The target is mammalian cilia- and flagella-associated protein 300 (the sequence used may be just one domain). The site consists of two helical stretches and nearby loops, with aromatic and aliphatic side chains flanked by charged ones. All structures and effects here come from a prediction model, and no binding was measured.

Target: MAAGEPGDLGGYYFRFLPQRTFPSLSAREITSRLRQWSMLGRIQAQAFGFDQTFLPYRKDDFVMAFFKDPNVIPNLQLLSNSSGQWTTLVTWLLVIISIMSYSEKYEVFSQPEREEFLFCLFKHLCLGGSLCQYEDMLKPYLETAKLLYKDLVSVRKHPRTKEIHITSSVFKVKAYDSAGLCYPSPKEHEQTFSYFIVDPMKRHVNVLYHCYGVGEMT

Starting minibinder: MRRISEKEFFRRILRLMRQFKNSDDYDPEDLYLLEALERMMKEYISRSPDPEVREIYREYIESMLSEDE

A model of the two together, with the target as the first chain:
């Protein structure tokens, strides 16, 4: 990959958006639930802007450009497998990425793609972290999944029909270097994940990150 | 720390969904969302390569039919 040759790599330039907040991860009631579910302190969302048209069929190029961007590397947070503390990327010699798309059908008016990502969020919350204390009622899981989904996923109202439809593209991302899996963590787990939620109209990507383990206890 | 089995997890979640549907304390928006999530959970379970997990779907359906009597 040739440095200094824009356009050959899709030409994406990224900017971290520190002012973007995700109330579904910081509200008092929600943080109490995340603590009970052993996810507090191990889950985070961050937003980035980008400067080129997102093309779903080129999502691999988008993700590779993201991880190599000098504005992403010092800002994208992940948990260190060795220290358990939040850290940022080091410059990686990425070899491949693995993407599982949850909106491969970009039918703007389709309901099934909306429900697939919402189901993933619901299931992740129900599974929780390593010391989770399970709920005896469904409602906390349902409410939290709805709030998180609303924070992450973009919708638009069609100007003529006034129908609401989802405009975000969603994928789950893993990245590998020469030593193996490195993002979201070198240690594989179903509850260790990173979702990229791309709004092609606003040219924003939301990154939802969780690393399985023991959450904050107090 | 011990984790519950995949089989026990799905049984718990389906039980919680049933409890929520049987309660009088929900709004219509929550019920709509629950029905969508329940549909996807059942599909996920029914397509599992593990026959013990697939059996949970059958057990759940049979339990619902016997309680309607």
């Amino acid at each position: 990959m040739a440095a200094g040759e824009p356009g050959d790599l899709g030409g994406y330039y990224f900017r971290f958006l520190p002012q973007r907040t995700f109330p579904s991860l910081s509200a008092r009631e929600i943080t109490s639930r995340l603590r009970q579910w052993s996810m507090l302190g191990r889950i985070q969302a961050q937003a980035f802007g980008f400067d080129q048209t997102f093309l779903p069929y080129r999502k691999d190029d988008f993700v590779m450009a993201f991880f190599k961007d000098p504005n992403v590397i010092p800002n994208l947070q992940l948990l260190s497998n060795s220290s358990g503390q939040w850290t940022t990327l080091v410059t990686w010699l990425l070899v491949i990425i693995s993407i599982m798309s949850y909106s491969e059908k970009y039918e703007v008016f389709s309901q099934p793609e909306r429900e697939e990502f919402l189901f993933c969020l619901f299931k992740h919350l129900c599974l929780g972290g390593s010391l989770c204390q399970y709920e005896d009622m469904l409602k906390p899981y349902l409410e939290t999944a709805k709030l998180l989904y609303k924070d992450l996923v973009s919708v638009r109202k069609h100007p003529r029909t006034k129908e609401i439809h989802i405009t975000s593209s969603v994928f789950k991302v893993k990245a590998y270097d020469s030593a193996g899996l490195c993002y979201p963590s070198p240690k594989e787990h179903e509850q260790t994940f990173s979702y990229f939620i791309v709004d092609p109209m606003k040219r924003h990507v939301n990154v939802l990150y969780h690393c399985y383990g023991v959450g904050e206890m107090t | 720390m011990r984790r519950i089995s995949e089989k026990e997890f799905f049984r718990r979640i389906l039980r919680l969904m049933r409890q929520f549907k049987n309660s009088d304390d929900y709004d219509p928006e929550d019920l709509y969302l629950l029905e969508a999530l329940e549909r996807m959970m059942k599909e996920y379970i029914s397509r599992s390569p593990d026959p013990e997990v697939r059996e949970i779907y059958r057990e759940y359906i049979e339990s619902m039919l016997s309680e309607d009597e």

Below, residues numbered above 100 are the target's and the rest are the binder's. Each mutant is compared with the parent, meaning the best design so far.

L16K+Y32F changes a helix 1 leucine resting against D136, M137 and L138, and a helix 2 tyrosine that grazes R114 and E115. Predicted binding is far weaker, and the model cannot place the binder with confidence. There are no new contacts to read, but putting a charge against the hydrophobic M137 and L138 is the likelier problem.

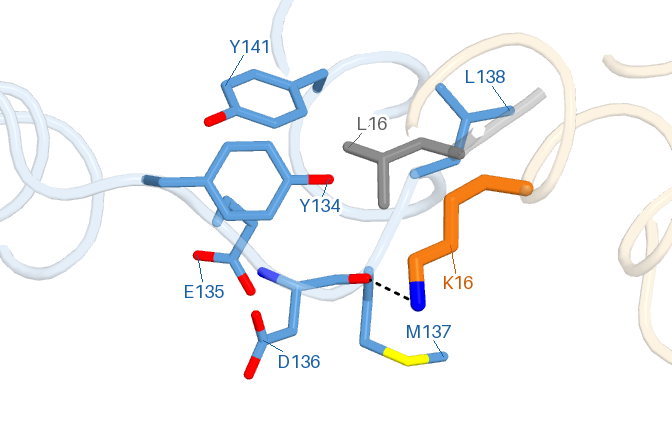
L16K beside target residues D136, M137 and L138, with the old side chain gray, the new one orange and the target blue. The close-ups each come from a single predicted structure, whose polar contacts are dashed; the text counts only contacts that most of the models share.

In D25W+Y44A, the loop aspartate only brushes K139, while the helix 2 tyrosine lies against F119 and K123. This mutant underperforms in silico. W25 finds no lasting partner, and A44 reaches F119 alone. Losing the ring probably leaves that surface less well covered, though an exposed tryptophan could also contribute.

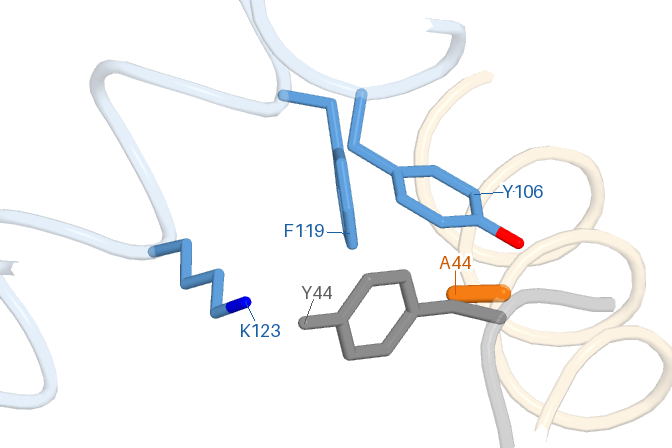
Y44A with target residues Y106, F119 and K123.

L34A+A36H alters two helix 2 residues: L34 skims L138, and A36 sits against E115. The modelled interaction gets stronger, so this becomes the parent. H36 leans on E116 and hydrogen bonds to it, while A34 stays marginal. Elsewhere R12 gains a hydrogen bond to Y141, and R39 loses its salt bridge to E115. Histidine plausibly suits this acidic loop, but neither mutation is tested alone.

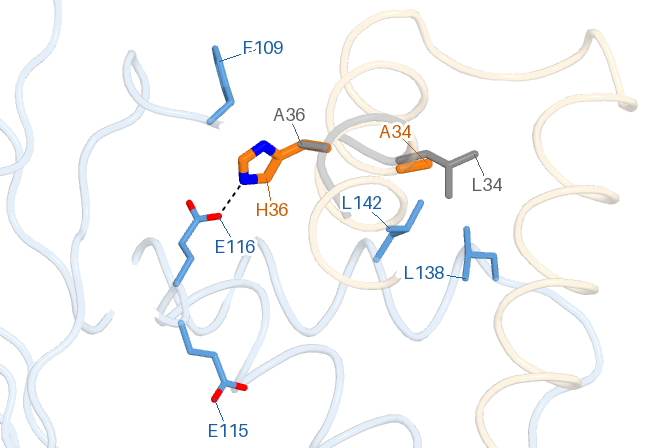
A36H and L34A with target residues E115, E116, L138 and L142.

Next is I4R+R12T. I4, in the N-terminal loop, touches Y134, as does R12 on helix 1, which also hydrogen bonds to Y141. The result is expected to be a much weaker binder. R4 still meets Y134, but T12 loses hold of the target. Threonine is probably too short to span the two tyrosines, and the new charge at position 4 may add to the cost.

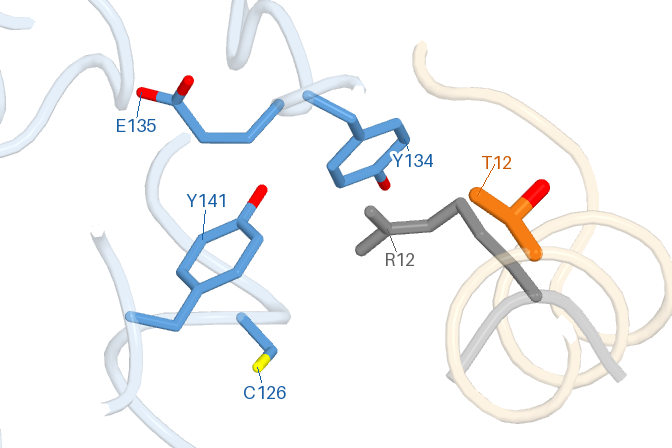
R12T with target residues Y134, E135 and Y141.

R12K+L37F+R39K+M41F changes that same arginine and three helix 2 residues. L37 nestles among L118, F119 and F122, M41 touches F119, and R39 has no regular partner. The mutant is far inferior by the score. K12 trades both tyrosines for a salt bridge to D136, and K39 stays unengaged. F37 extends to L142 and F41 to F122, but I13 loses F122 and L16 loses L138. The two rings may be crowding helix 1 off the surface.

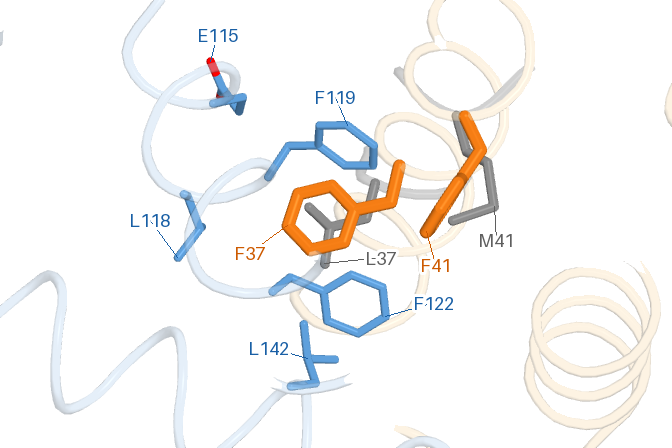
L37F and M41F with target residues L118, F119, F122 and L142.

With R3M+L65R, the starting point is a loop arginine in faint contact with S130, Y134, H189 and Y212, and a helix 3 leucine that does not engage the target. Predicted binding is stronger, and both mutations carry forward. M3 only grazes Y134 and Y212, R65 remains unengaged, and L16 picks up Y141. These small shifts don't really explain the gain.

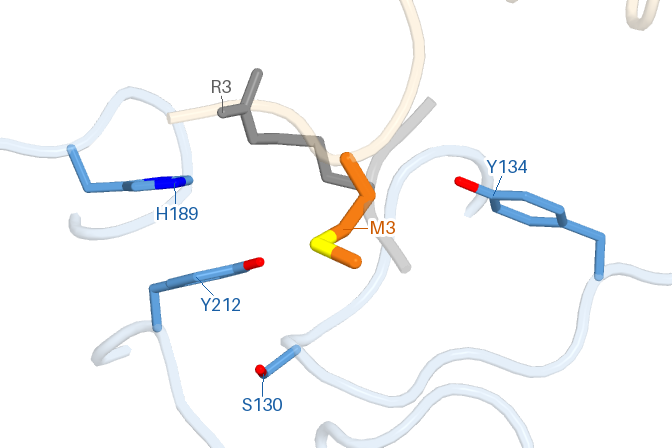
R3M with target residues S130, Y134, H189 and Y212.

M1G+R12Y+I13A+L37I replaces a terminal methionine that currently holds nothing, the arginine spanning Y134 and Y141, the helix 1 isoleucine against F122 and C126, and the leucine among L118, F119 and F122. It outperforms the parent in silico and takes its place. Y12 lies against both tyrosines and hydrogen bonds to Y141 and the E135 backbone. A13 keeps F122, I37 keeps all three partners, and G1 brushes S130 and L131. F9 now reaches F119 and F122 as well, although D30 loses a salt bridge to K146. Tyrosine offers both a ring and a hydroxyl, and the smaller residue 13 may let F9 settle in, but the credit belongs to the set.

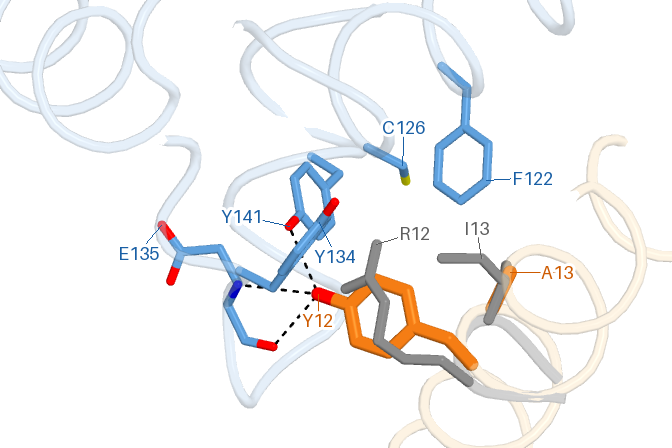
R12Y and I13A with target residues F122, C126, Y134, E135 and Y141.

E6D+M40V shortens a helix 1 glutamate with no steady partner and a helix 2 methionine lying across E115, E116 and F119. The modelled interaction is essentially unchanged, and the parent stays. D6 forms a salt bridge with K123 but also comes near the like-charged E190, which may cancel the benefit. V40 keeps F119 and swaps the glutamates for F109.

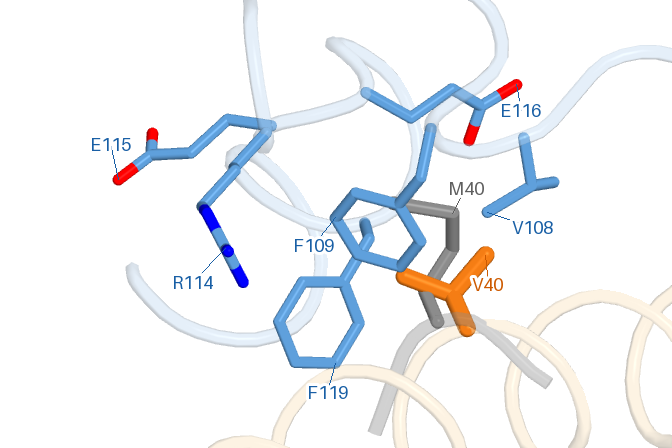
M40V with target residues F109, E115, E116 and F119.

In L33Y+R47A, both on helix 2, the leucine contacts L118, L142 and K146, and the arginine just skims R114. The mutant ties with the parent by the score and is not kept. Y33 retains L118 and K146 and exchanges L142 for K150, while A47 is unengaged. D30 moves in on L142 and switches its salt bridge from K139 to K146, so the contacts seem to be redistributed at little cost.

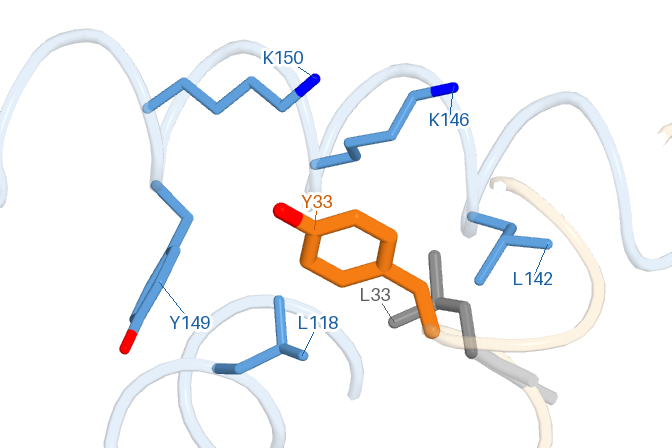
L33Y with target residues L118, L142, K146 and K150.

E29K+A34Q reverses the charge of a helix 2 glutamate paired with K146 and K150, and enlarges the alanine at the edge of L138 and L142. Predicted binding is about the same, so the parent stands. K29 loses both salt bridges, Q34 settles against L138, and M17 regains contact with F122. Either those bridges are worth little, as is common near solvent, or the extra packing makes up for them.

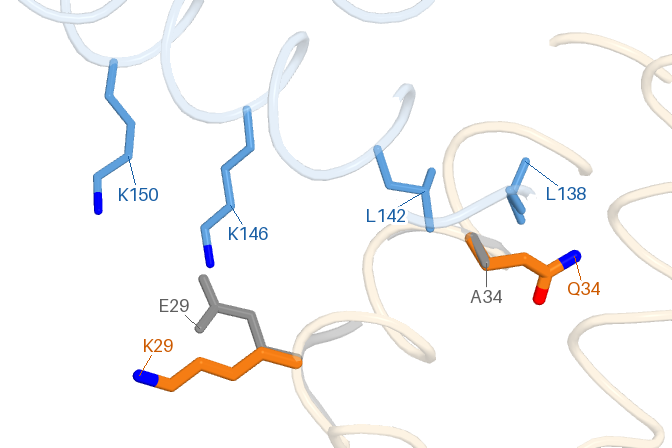
A34Q and E29K with target residues L138, L142, K146 and K150.

M17K+D30N changes a helix 1 methionine touching L138 and the helix 2 aspartate paired with K139. It performs on a par with the parent in silico and is set aside. K17 still contacts L138, presumably through its aliphatic stem. N30 makes only glancing contacts, but D25 takes over the bridge to K139, which may cushion the loss.

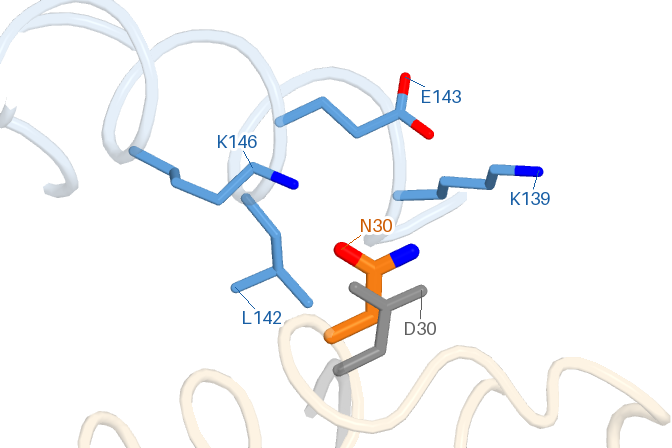
D30N with target residues K139, L142, E143 and K146.

A13S+D30S puts serines in place of the alanine on F122 and that same aspartate. The mutant is expected to bind about as well, and the parent is retained. S13 keeps F122, while S30 merely brushes K139 and L142. No replacement bridge appears this time, which suggests that the D30 charge is dispensable.

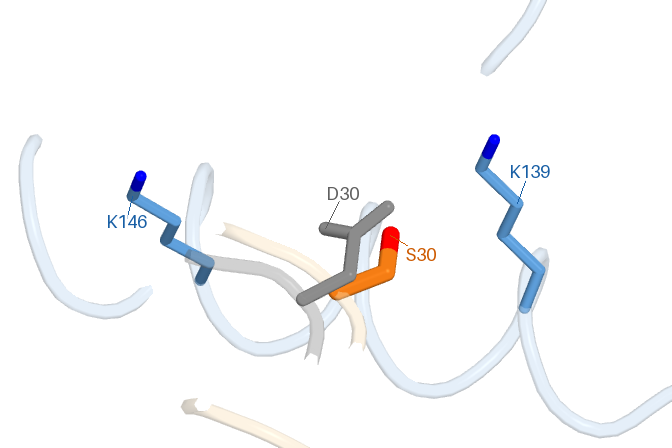
D30S with target residues K139 and K146.

M40V+E43R revisits the methionine over E115, E116 and F119, along with a helix 2 glutamate that has no stable contact. The modelled interaction holds level, so neither mutation is adopted. V40 touches E116 and F119, and R43 finds no partner. With valine tolerated twice, a modest hydrophobe on F119 seems sufficient.

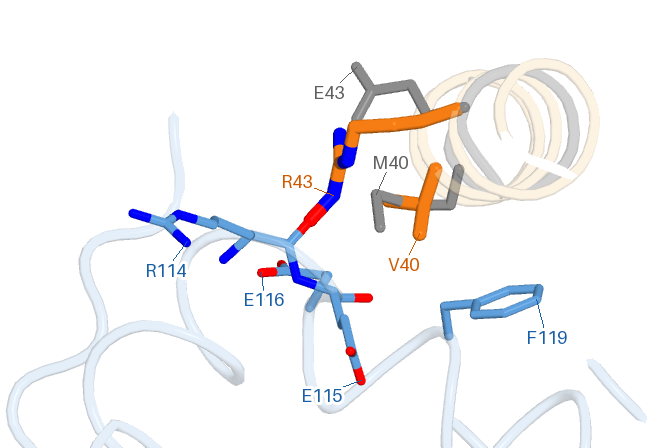
M40V and E43R with target residues R114, E115, E116 and F119.

In I4R+F9Y+M41T+E43A, I4 starts against L127 and Y134, and F9 on helix 1 is surrounded by F119, F122, K123, C126 and L127. M41 rests on F119, and E43 is free. Predicted binding is much weaker. R4 gains a backbone hydrogen bond to Y134 but gives up L127. Y9 loses F119, T41 hardly reaches it, A43 is unengaged, and A13 comes off F122. Making three hydrophobic contacts more polar is the likely cause, though the blame can't be divided.

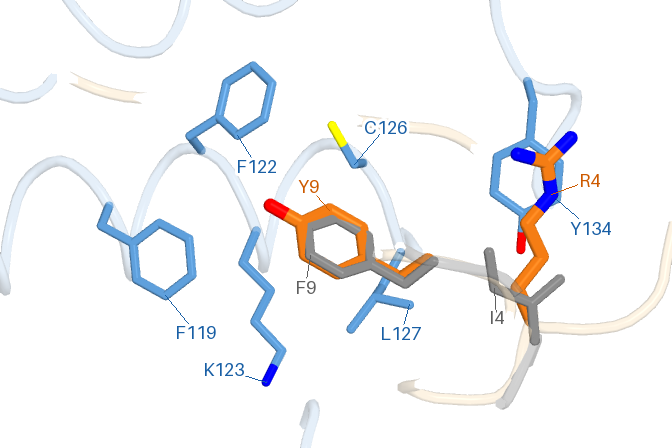
F9Y and I4R with target residues F119, F122, K123, C126, L127 and Y134.

A34M+H36V+I37V+M40F reworks helix 2. A34 borders L138 and L142, H36 hydrogen bonds to E116, I37 contacts L118, F119 and F122, and M40 covers E115, E116 and F119. The mutant underperforms badly in silico. V36 shifts to E115 and cannot make the hydrogen bond, V37 no longer reaches L118, and Q19 loses its bond to the D136 backbone. M34 and F40 keep the old partners. Lost hydrogen bonds and an underfilled position 37 could account for the drop, perhaps along with the bulk of F40.

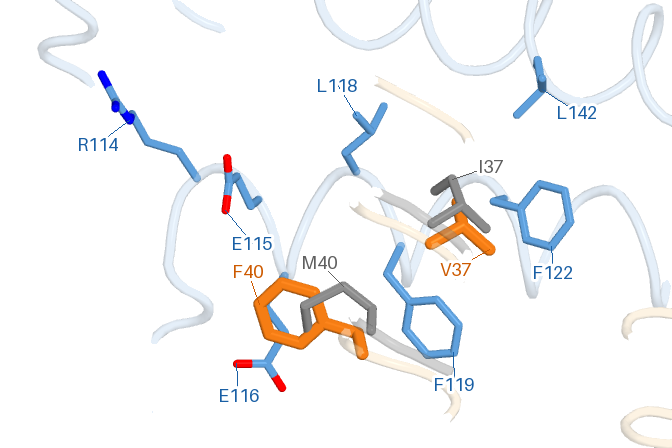
M40F and I37V with target residues E115, E116, L118, F119 and F122.

The best design overall is therefore the start plus M1G+R3M+R12Y+I13A+L34A+A36H+L37I+L65R. It has a confidently modelled interface and is expected to be a much stronger binder than the original.

Final sequence: GRMISEKEFFRYALRLMRQFKNSDDYDPEDLYLAEHIERMMKEYISRSPDPEVREIYREYIESMRSEDE

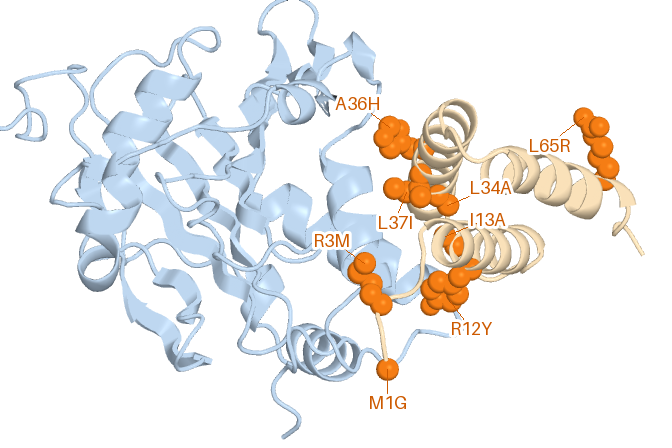
The final complex, with the target pale blue, the binder pale orange and side chains that differ from the start as orange spheres.

Bearing in mind that every mutation was tested in combination, the predictions favor a closely fitted hydrophobic center. That means F9 against F119, F122, C126 and L127, a small residue at 13, and isoleucine or leucine at 37. Nonpolar I4, L16 and M41 extend it, and L16 and F20 cover L138. At the edges, they favor tyrosine at 12 to span Y134 and Y141, and a hydrogen bonding residue such as H36 beside E116. Positions 17, 33, 34 and 40 allow some variation, and the salt bridges from 29 and 30 look optional. They disfavor designs with positive charge at 4 or 16, threonine or lysine at 12, added polarity at 9 and 41, phenylalanine or valine at 37, or alanine at 44.